Biochemist: The target is a bacterial CBS domain-containing protein, and the binder is an 85-residue minibinder.

Target sequence: MPAKTAKDIMTTKVVTVKPSTSIEDAARLLVRRKISGVPVVDEKDKTKVVGVLTEADLLASPAGAKTVADVMKKRVISVSPDTSVDEIAETLVKKKIKRVPVIDAGKLVGIVSRIDVLRAKYGQ

Starting design: SLVDMSKFKDSKNVNVYAEFRYKKTGSTIVVLNRYPTSELEGLTKKELRELAKKEIDNDPDYEVVGILIMDSKGNYVEMPKSELQ

Co-folded model of the target and the binder:
Amino acid sequence: MPAKTAKDIMTTKVVTVKPSTSIEDAARLLVRRKISGVPVVDEKDKTKVVGVLTEADLLASPAGAKTVADVMKKRVISVSPDTSVDEIAETLVKKKIKRVPVIDAGKLVGIVSRIDVLRAKYGQ
Amino acid sequence: SLVDMSKFKDSKNVNVYAEFRYKKTGSTIVVLNRYPTSELEGLTKKELRELAKKEIDNDPDYEVVGILIMDSKGNYVEMPKSELQ
């Protein structure tokens, strides 16, 4: 069997927020959707990832923070559709992150979580 | 009117980036999903809007304000809110 890659295992339904989204609106979205982290996309380009936001970022938010931009991680760690499952696993562990956006030619196309990797390695 | 799918005839799948406005604050979000191209063939723009609403579980607090369809080759169609009514 050929090795699986990000495009084979990724979740293709991806909820995102924008830098201008209020912290309250972002928190509400995460709670209602039961998700722990989302990519942040550009205000004008729906496909361009400019950050990542997790529930931990929201919980750690400093006094006076108002928007996603104030608390998001601006350094985006991502993978390509052709990145192997083993390399994705290594990235998630080494960088201590729960999920990575999948970026194809600069465009957000999916997301891979730790459970996606485990399912690919050990699921049927 | 029908969604113009002619650019995507050679693509098995497309990505749909739906932009939603939260009615109470006016802020917007984007929800991406991937669809077989065949599922979008023959849809009206109104039907596409209703399909997009399912990506936010038909939450009545959100409205669709734009849809971008794109394939892996970079072909795209973009429909602002005015085209989706």

How does this design sit?

Structural biologist: The structures and binding outcomes here are computed by a prediction model, not measured. The binder's second strand pairs with a target strand, Val30 bonding to target Thr16 and Leu32 to target Val14, backbone to backbone. Around this pairing, binder carboxylates meet target Lys13, Lys18, Arg32, Arg33 and Lys46.

Biochemist: The first trial is D57F. What does the binder's Asp57 do?

Structural biologist: From a loop, it forms a salt bridge with target Arg33. The mutation is predicted to boost binding. Phe57 packs against target Lys13 and Arg33, whose long side chains probably offer enough hydrocarbon to repay the lost charge pair. This becomes the reference, the design to beat.

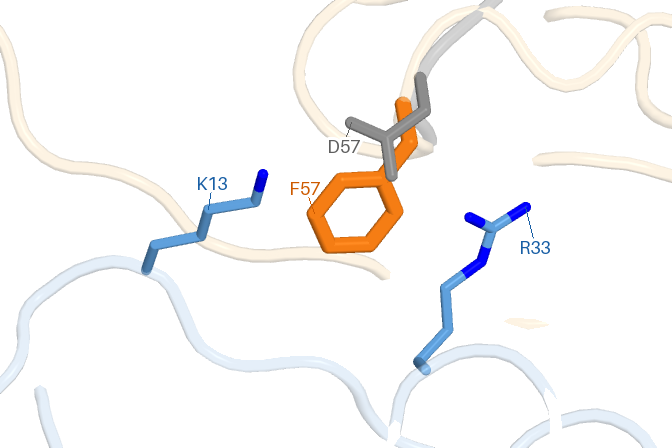
D57F beside target Lys13 and Arg33, with the old side chain gray, the new one orange and target residues blue. Throughout, dashed lines are the polar contacts of just the one model drawn; only those that persist from model to model count as bonds in the text.

Biochemist: What about Y22N, in the binder's first strand?

Structural biologist: Tyr22 rests on target Arg28. Predicted binding is reduced. Asn22 hydrogen-bonds to target Asp25, which apparently cannot make up for the ring's packing.

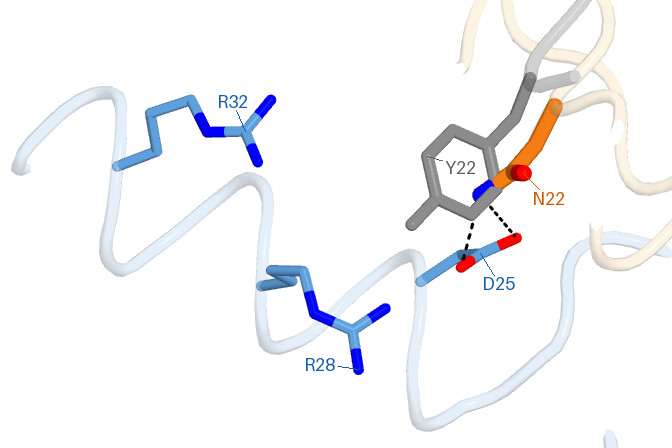
Y22N with target Asp25, Arg28 and Arg32.

Biochemist: And R34H, on the pairing strand?

Structural biologist: The binder's Arg34 lies against target Thr12. Histidine is predicted to be damaging. It touches the same threonine, so the contacts leave the loss unexplained.

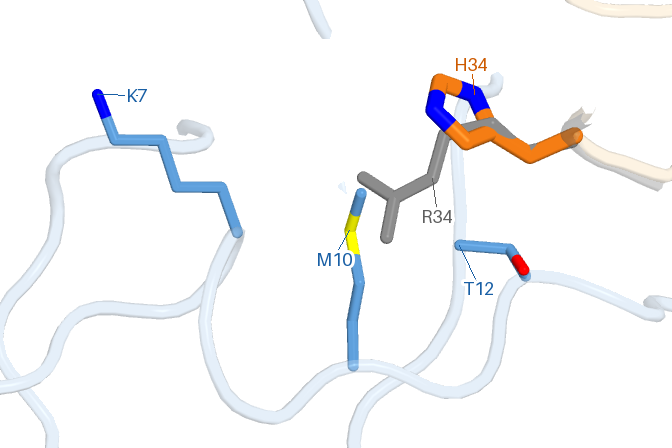
R34H with target Lys7, Met10 and Thr12.

Biochemist: What happens with K24E/N33Q/R49G/D61E?

Structural biologist: In the binder, Lys24 and Arg49 have no lasting target contact, Asn33 packs against target Lys13, and Asp61 only grazes target Arg32. Together the mutations are predicted to be advantageous. Gln33 stays on Lys13, the longer Glu61 forms a salt bridge with Arg32, and Glu24 and Gly49 make no steady contact. Binder Arg34 gains a backbone bond to target Thr12, and Phe57 reaches target Leu29. A more negative binder may suit this basic surface, but no single mutation can be credited. All four enter the reference.

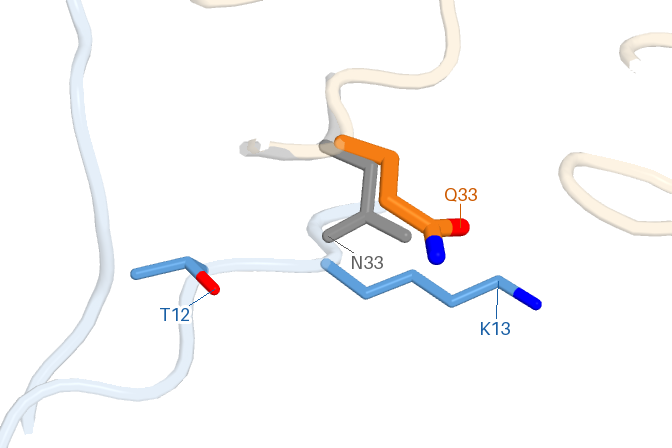
N33Q with target Thr12 and Lys13.

Biochemist: How does P80T fare?

Structural biologist: Pro80, in the binder's fourth strand, makes no stable contact with the target. Predicted binding is essentially unchanged. Thr80 makes none either, which probably explains it, and the reference keeps proline.

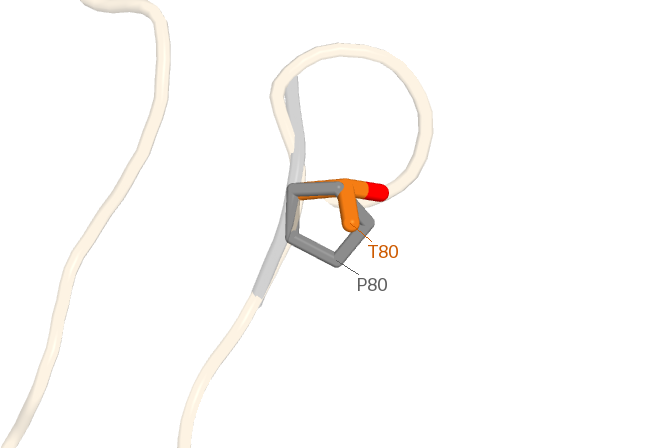
P80T, with no target residue near enough to draw.

Biochemist: And Y35F?

Structural biologist: Tyr35 belongs to the binder's pairing strand but does not engage the target. The mutation is predicted to be tolerated, without a gain. Phe35 is similarly uninvolved, so the hydroxyl seems dispensable. The reference stands.

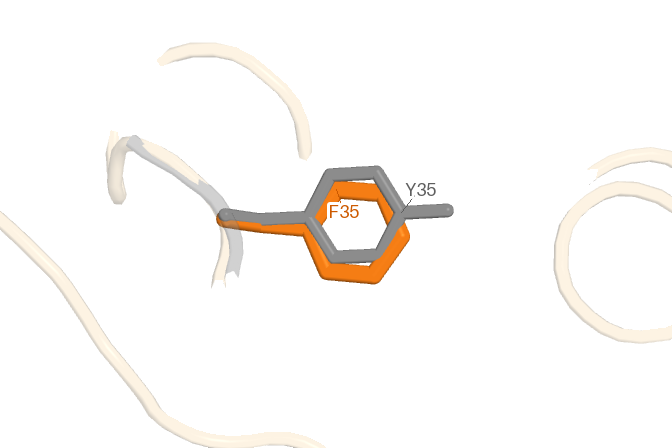
Y35F, with no target residue close enough to show.

Biochemist: What does F57Q do?

Structural biologist: The binder's Phe57 now covers target Leu29 and Arg33. Glutamine is predicted to diminish binding. It hydrogen-bonds to Arg33 but gives up the packing. With aspartate also ranking below phenylalanine, this patch seems to prefer a broad nonpolar face to a polar partner.

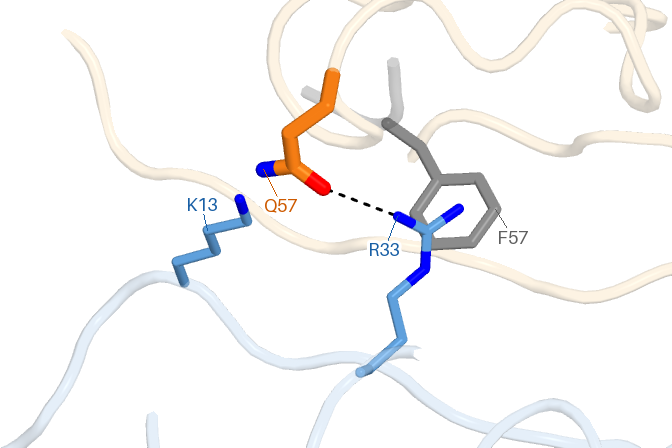
F57Q with target Lys13 and Arg33.

Biochemist: What about P80G?

Structural biologist: Binder Pro80 is again clear of the target, and predicted binding stays about the same. Gly80 also sits outside the interface, so the added flexibility appears to matter little. It is not carried forward.

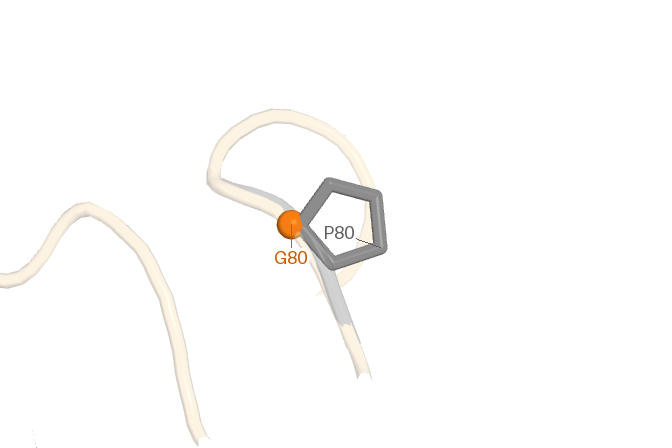
P80G, with no target residue within drawing range.

Biochemist: And I56E, in the binder's helix?

Structural biologist: Ile56 hydrogen-bonds to target Lys13 through its backbone. The mutation is predicted to be damaging. Glu56 packs on Lys13 and forms a salt bridge with it, but binder Glu61 loses its bridge to target Arg32, and binder Thr28 its bond to target Lys18. The new pair may come at the expense of the wider fit.

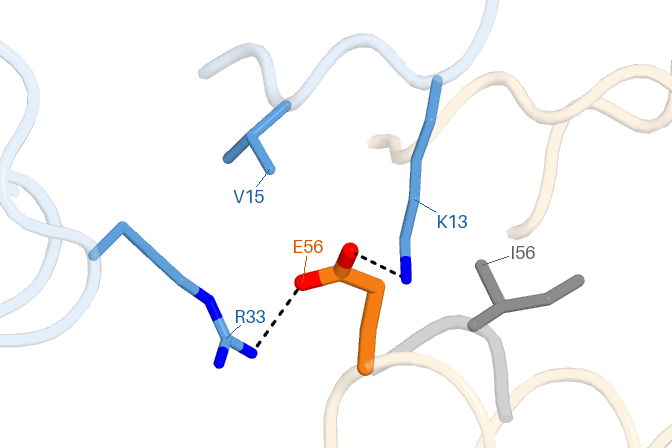
I56E with target Lys13, Val15 and Arg33.

Biochemist: How about Y17E/Y22L/T28S/I56T?

Structural biologist: Binder Tyr17 packs on target Lys46 and Thr47 and bonds to the backbone of target Leu108. Tyr22 leans on target Asp25, Thr28 bonds to target Lys18, and Ile56 to target Lys13. Predicted binding is greatly reduced. The binder shifts: Glu17 pairs with target Arg32 and Arg33, Leu22 meets Thr47, Ser28 makes backbone bonds to target Thr12 and Val14, and Thr56 has no steady partner. Losing both tyrosines may unseat the strand pairing, though the four effects cannot be separated.

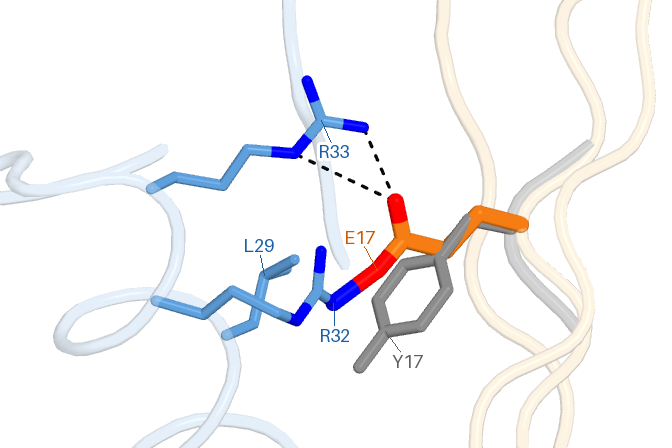
Y17E with target Leu29, Arg32 and Arg33.

Biochemist: And E19N/L32F/Q33H/E55M?

Structural biologist: Binder Glu19 bridges target Lys18 and Lys46. Leu32 packs on target Val14, Leu108 and Val109, while Gln33 and the Glu55 backbone contact target Lys13. The set is predicted to diminish binding sharply. The binder docks elsewhere, with Phe32 on target Val49, Val76 and Ile103, His33 on target Lys74 and Arg75, Met55 brushing Arg75, and Asn19 unpartnered. Lost salt bridges and a bulkier residue at 32 could both disfavor the original site.

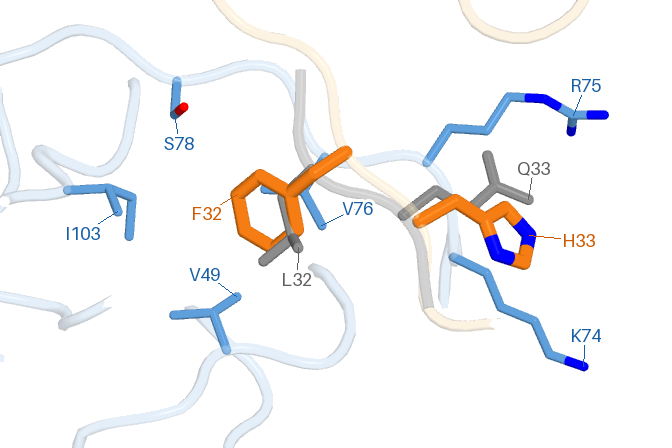
L32F and Q33H with target Val49, Lys74, Arg75, Val76 and Ile103.

Biochemist: What comes of E19D/L32V/Q33Y/Y62W?

Structural biologist: Binder Glu19, Leu32 and Gln33 start with those same contacts, and Tyr62 just skims target Leu29. Predicted binding is reduced. Asp19 keeps both salt bridges, Tyr33 still meets target Lys13, and Trp62 hardly reaches Leu29. Val32 retains its backbone bond but loses the hydrophobic packing, making its shorter reach a plausible, unisolated cause.

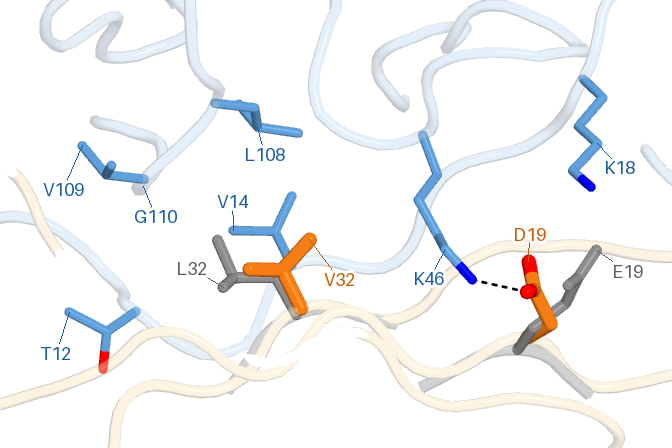
L32V and E19D with target Val14, Lys18, Lys46, Leu108 and Val109.

Biochemist: And V30N/L32M/Q33E/N58M?

Structural biologist: Besides its strand bonds, binder Val30 packs on target Val41 and Lys46. Leu32 occupies its hydrophobic patch, Gln33 lies on target Lys13, and Asn58 grazes target Arg33. The combination is predicted to be very damaging. Met32 keeps the patch, Glu33 adds hydrogen bonds to target Thr12 and Lys13, and Met58 remains marginal. However, Asn30 loses Val41, and binder Arg34 and Ile56 lose their backbone bonds. A polar group in a nonpolar spot may contribute.

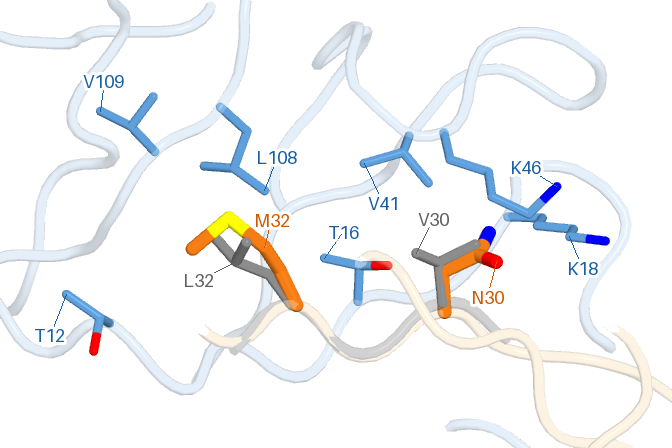
L32M and V30N with target Thr16, Val41, Lys46, Leu108 and Val109.

Biochemist: What about V30I/L32V/R34E/I56V?

Structural biologist: Binder Val30 and Leu32 sit as before, Arg34 packs on and bonds to target Thr12, and Ile56 bonds to target Lys13. Predicted binding is much reduced. Ile30 adds a contact with target Lys18, but Val32 misses target Val109, and Glu34 and Val56 lose those backbone bonds. Binder Phe57 also leaves target Leu29, and Glu61 loses its salt bridge. Several small losses probably add up.

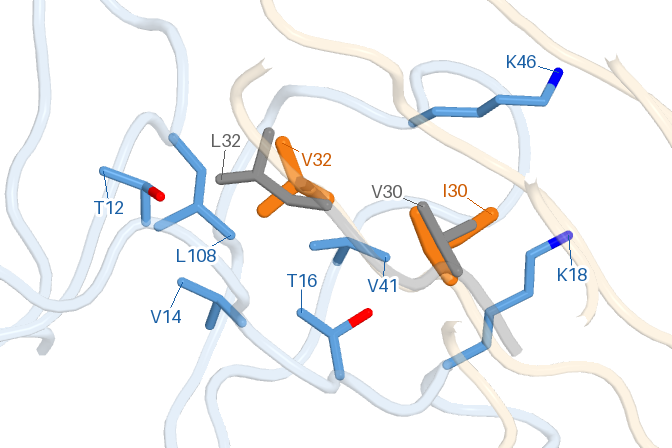
V30I and L32V with target Val14, Thr16, Lys18, Val41, Lys46 and Leu108.

Biochemist: And T28R/L32I/R34L/E78Q?

Structural biologist: Binder Thr28 bonds to target Lys18, Leu32 and Arg34 pair with target Val14 and Thr12, and Glu78 forms a salt bridge with target Lys46. This set is predicted to diminish binding severely. In a different binding mode, Ile32 lies on target Val49, Val76 and Ile103, Leu34 brushes target Lys48 and Val50, and Arg28 and Gln78 find no steady partners. Adding positive charge and removing negative charge near the original lysines may help displace the binder.

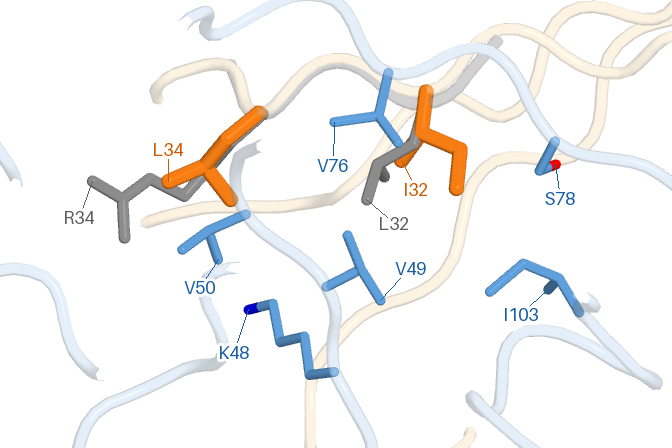
L32I and R34L with target Lys48, Val49, Val50, Val76 and Ile103.

Biochemist: How does I56Y do?

Structural biologist: Binder Ile56 offers its backbone bond to target Lys13. Tyrosine is predicted to be damaging. It packs on target Lys13 and Val15, and its backbone bonds to target Arg33 instead. The contacts give no clear reason, though, as with glutamate, direct side-chain contact fails to improve on isoleucine.

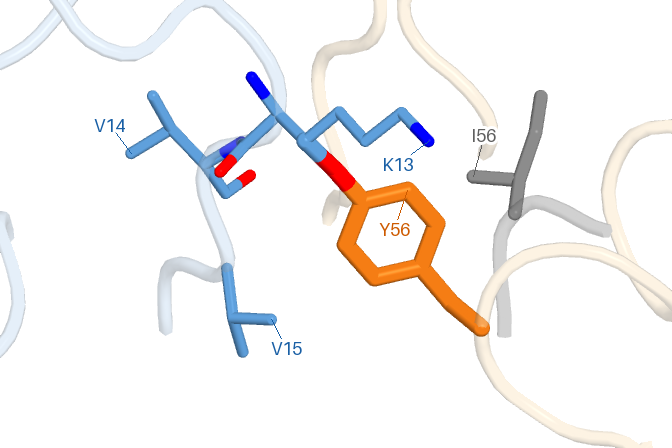
I56Y with target Lys13, Val14 and Val15.

Biochemist: And L32Q alone?

Structural biologist: Binder Leu32 nestles against target Val14, Leu108 and Val109. Predicted binding is reduced. Gln32 keeps the strand bond and adds one to the Leu108 backbone, but loses Val109, while binder Arg34 and Ile56 lose their backbone bonds. The patch appears to want leucine's shape as well as its nonpolar character, since every design replacing it ranks lower, though only glutamine is tested alone.

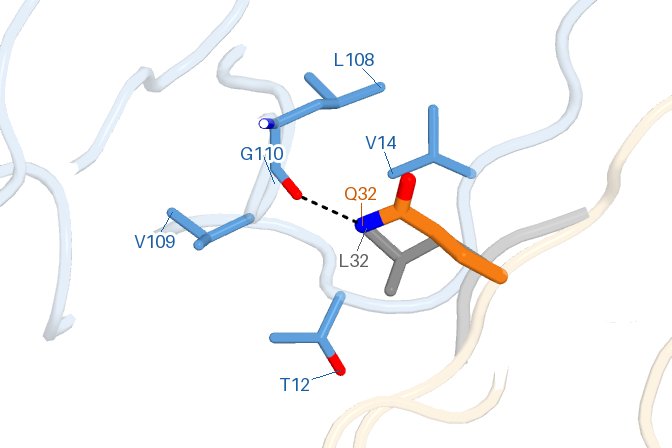
L32Q with target Thr12, Val14, Leu108 and Val109.

Biochemist: What about P36A?

Structural biologist: Pro36, on the binder's pairing strand, has no persistent target contact. Alanine is predicted to be tolerated, with no real gain. It likewise stays off the target, the likely reason, and the reference stands.

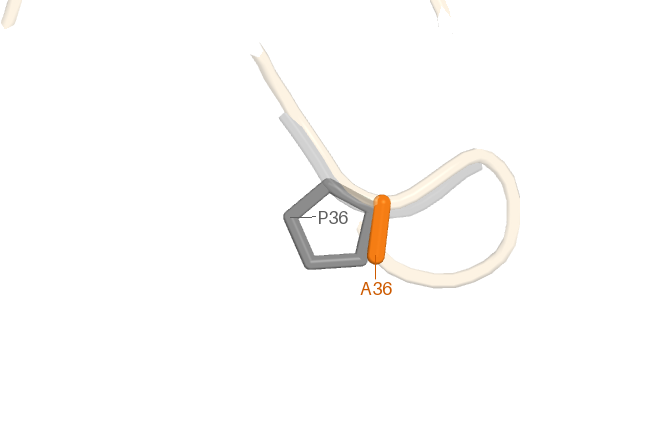
P36A, with no target residue near enough to appear.

Biochemist: Which design is best overall?

Structural biologist: The one carrying K24E/N33Q/R49G/D57F/D61E. Its predicted binding is greatly improved over the start, and its interface is modelled with confidence.

Final design: SLVDMSKFKDSKNVNVYAEFRYKETGSTIVVLQRYPTSELEGLTKKELGELAKKEIFNDPEYEVVGILIMDSKGNYVEMPKSELQ

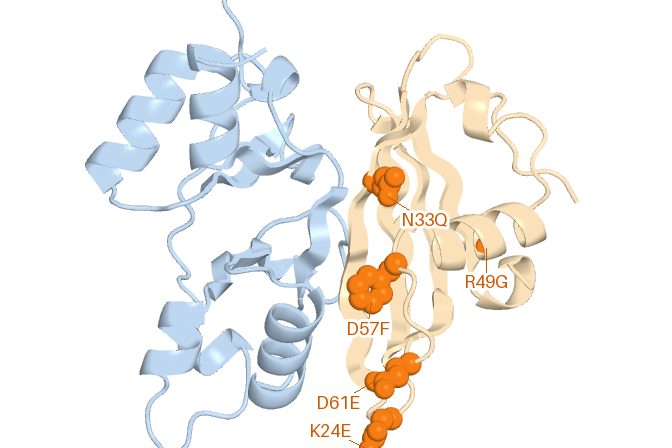
The whole final complex, with the target pale blue, the binder pale orange and side chains that differ from the start as orange spheres.

Biochemist: So what does this target want from a binder?

Structural biologist: The predictions favor a strand paired along target Thr12 to Thr16, with binder Val30 on target Val41, Leu32 on target Val14, Leu108 and Val109, and arginine retained at binder position 34. They favor aromatic packing at binder positions 22 and 57, and isoleucine at 56. The best design also keeps Tyr17 against target Lys46 and Thr47. Its Glu19, Asp59, Glu61 and Glu78 meet target Lys18, Arg32 and Lys46, although none is tested singly. Binder positions 35, 36 and 80 accept the changes tried.

The predictions argue against exchanging packing for a hydrogen bond or salt bridge at binder positions 22, 32 or 57, and against changing several interface anchors at once, which can move the binder off its site.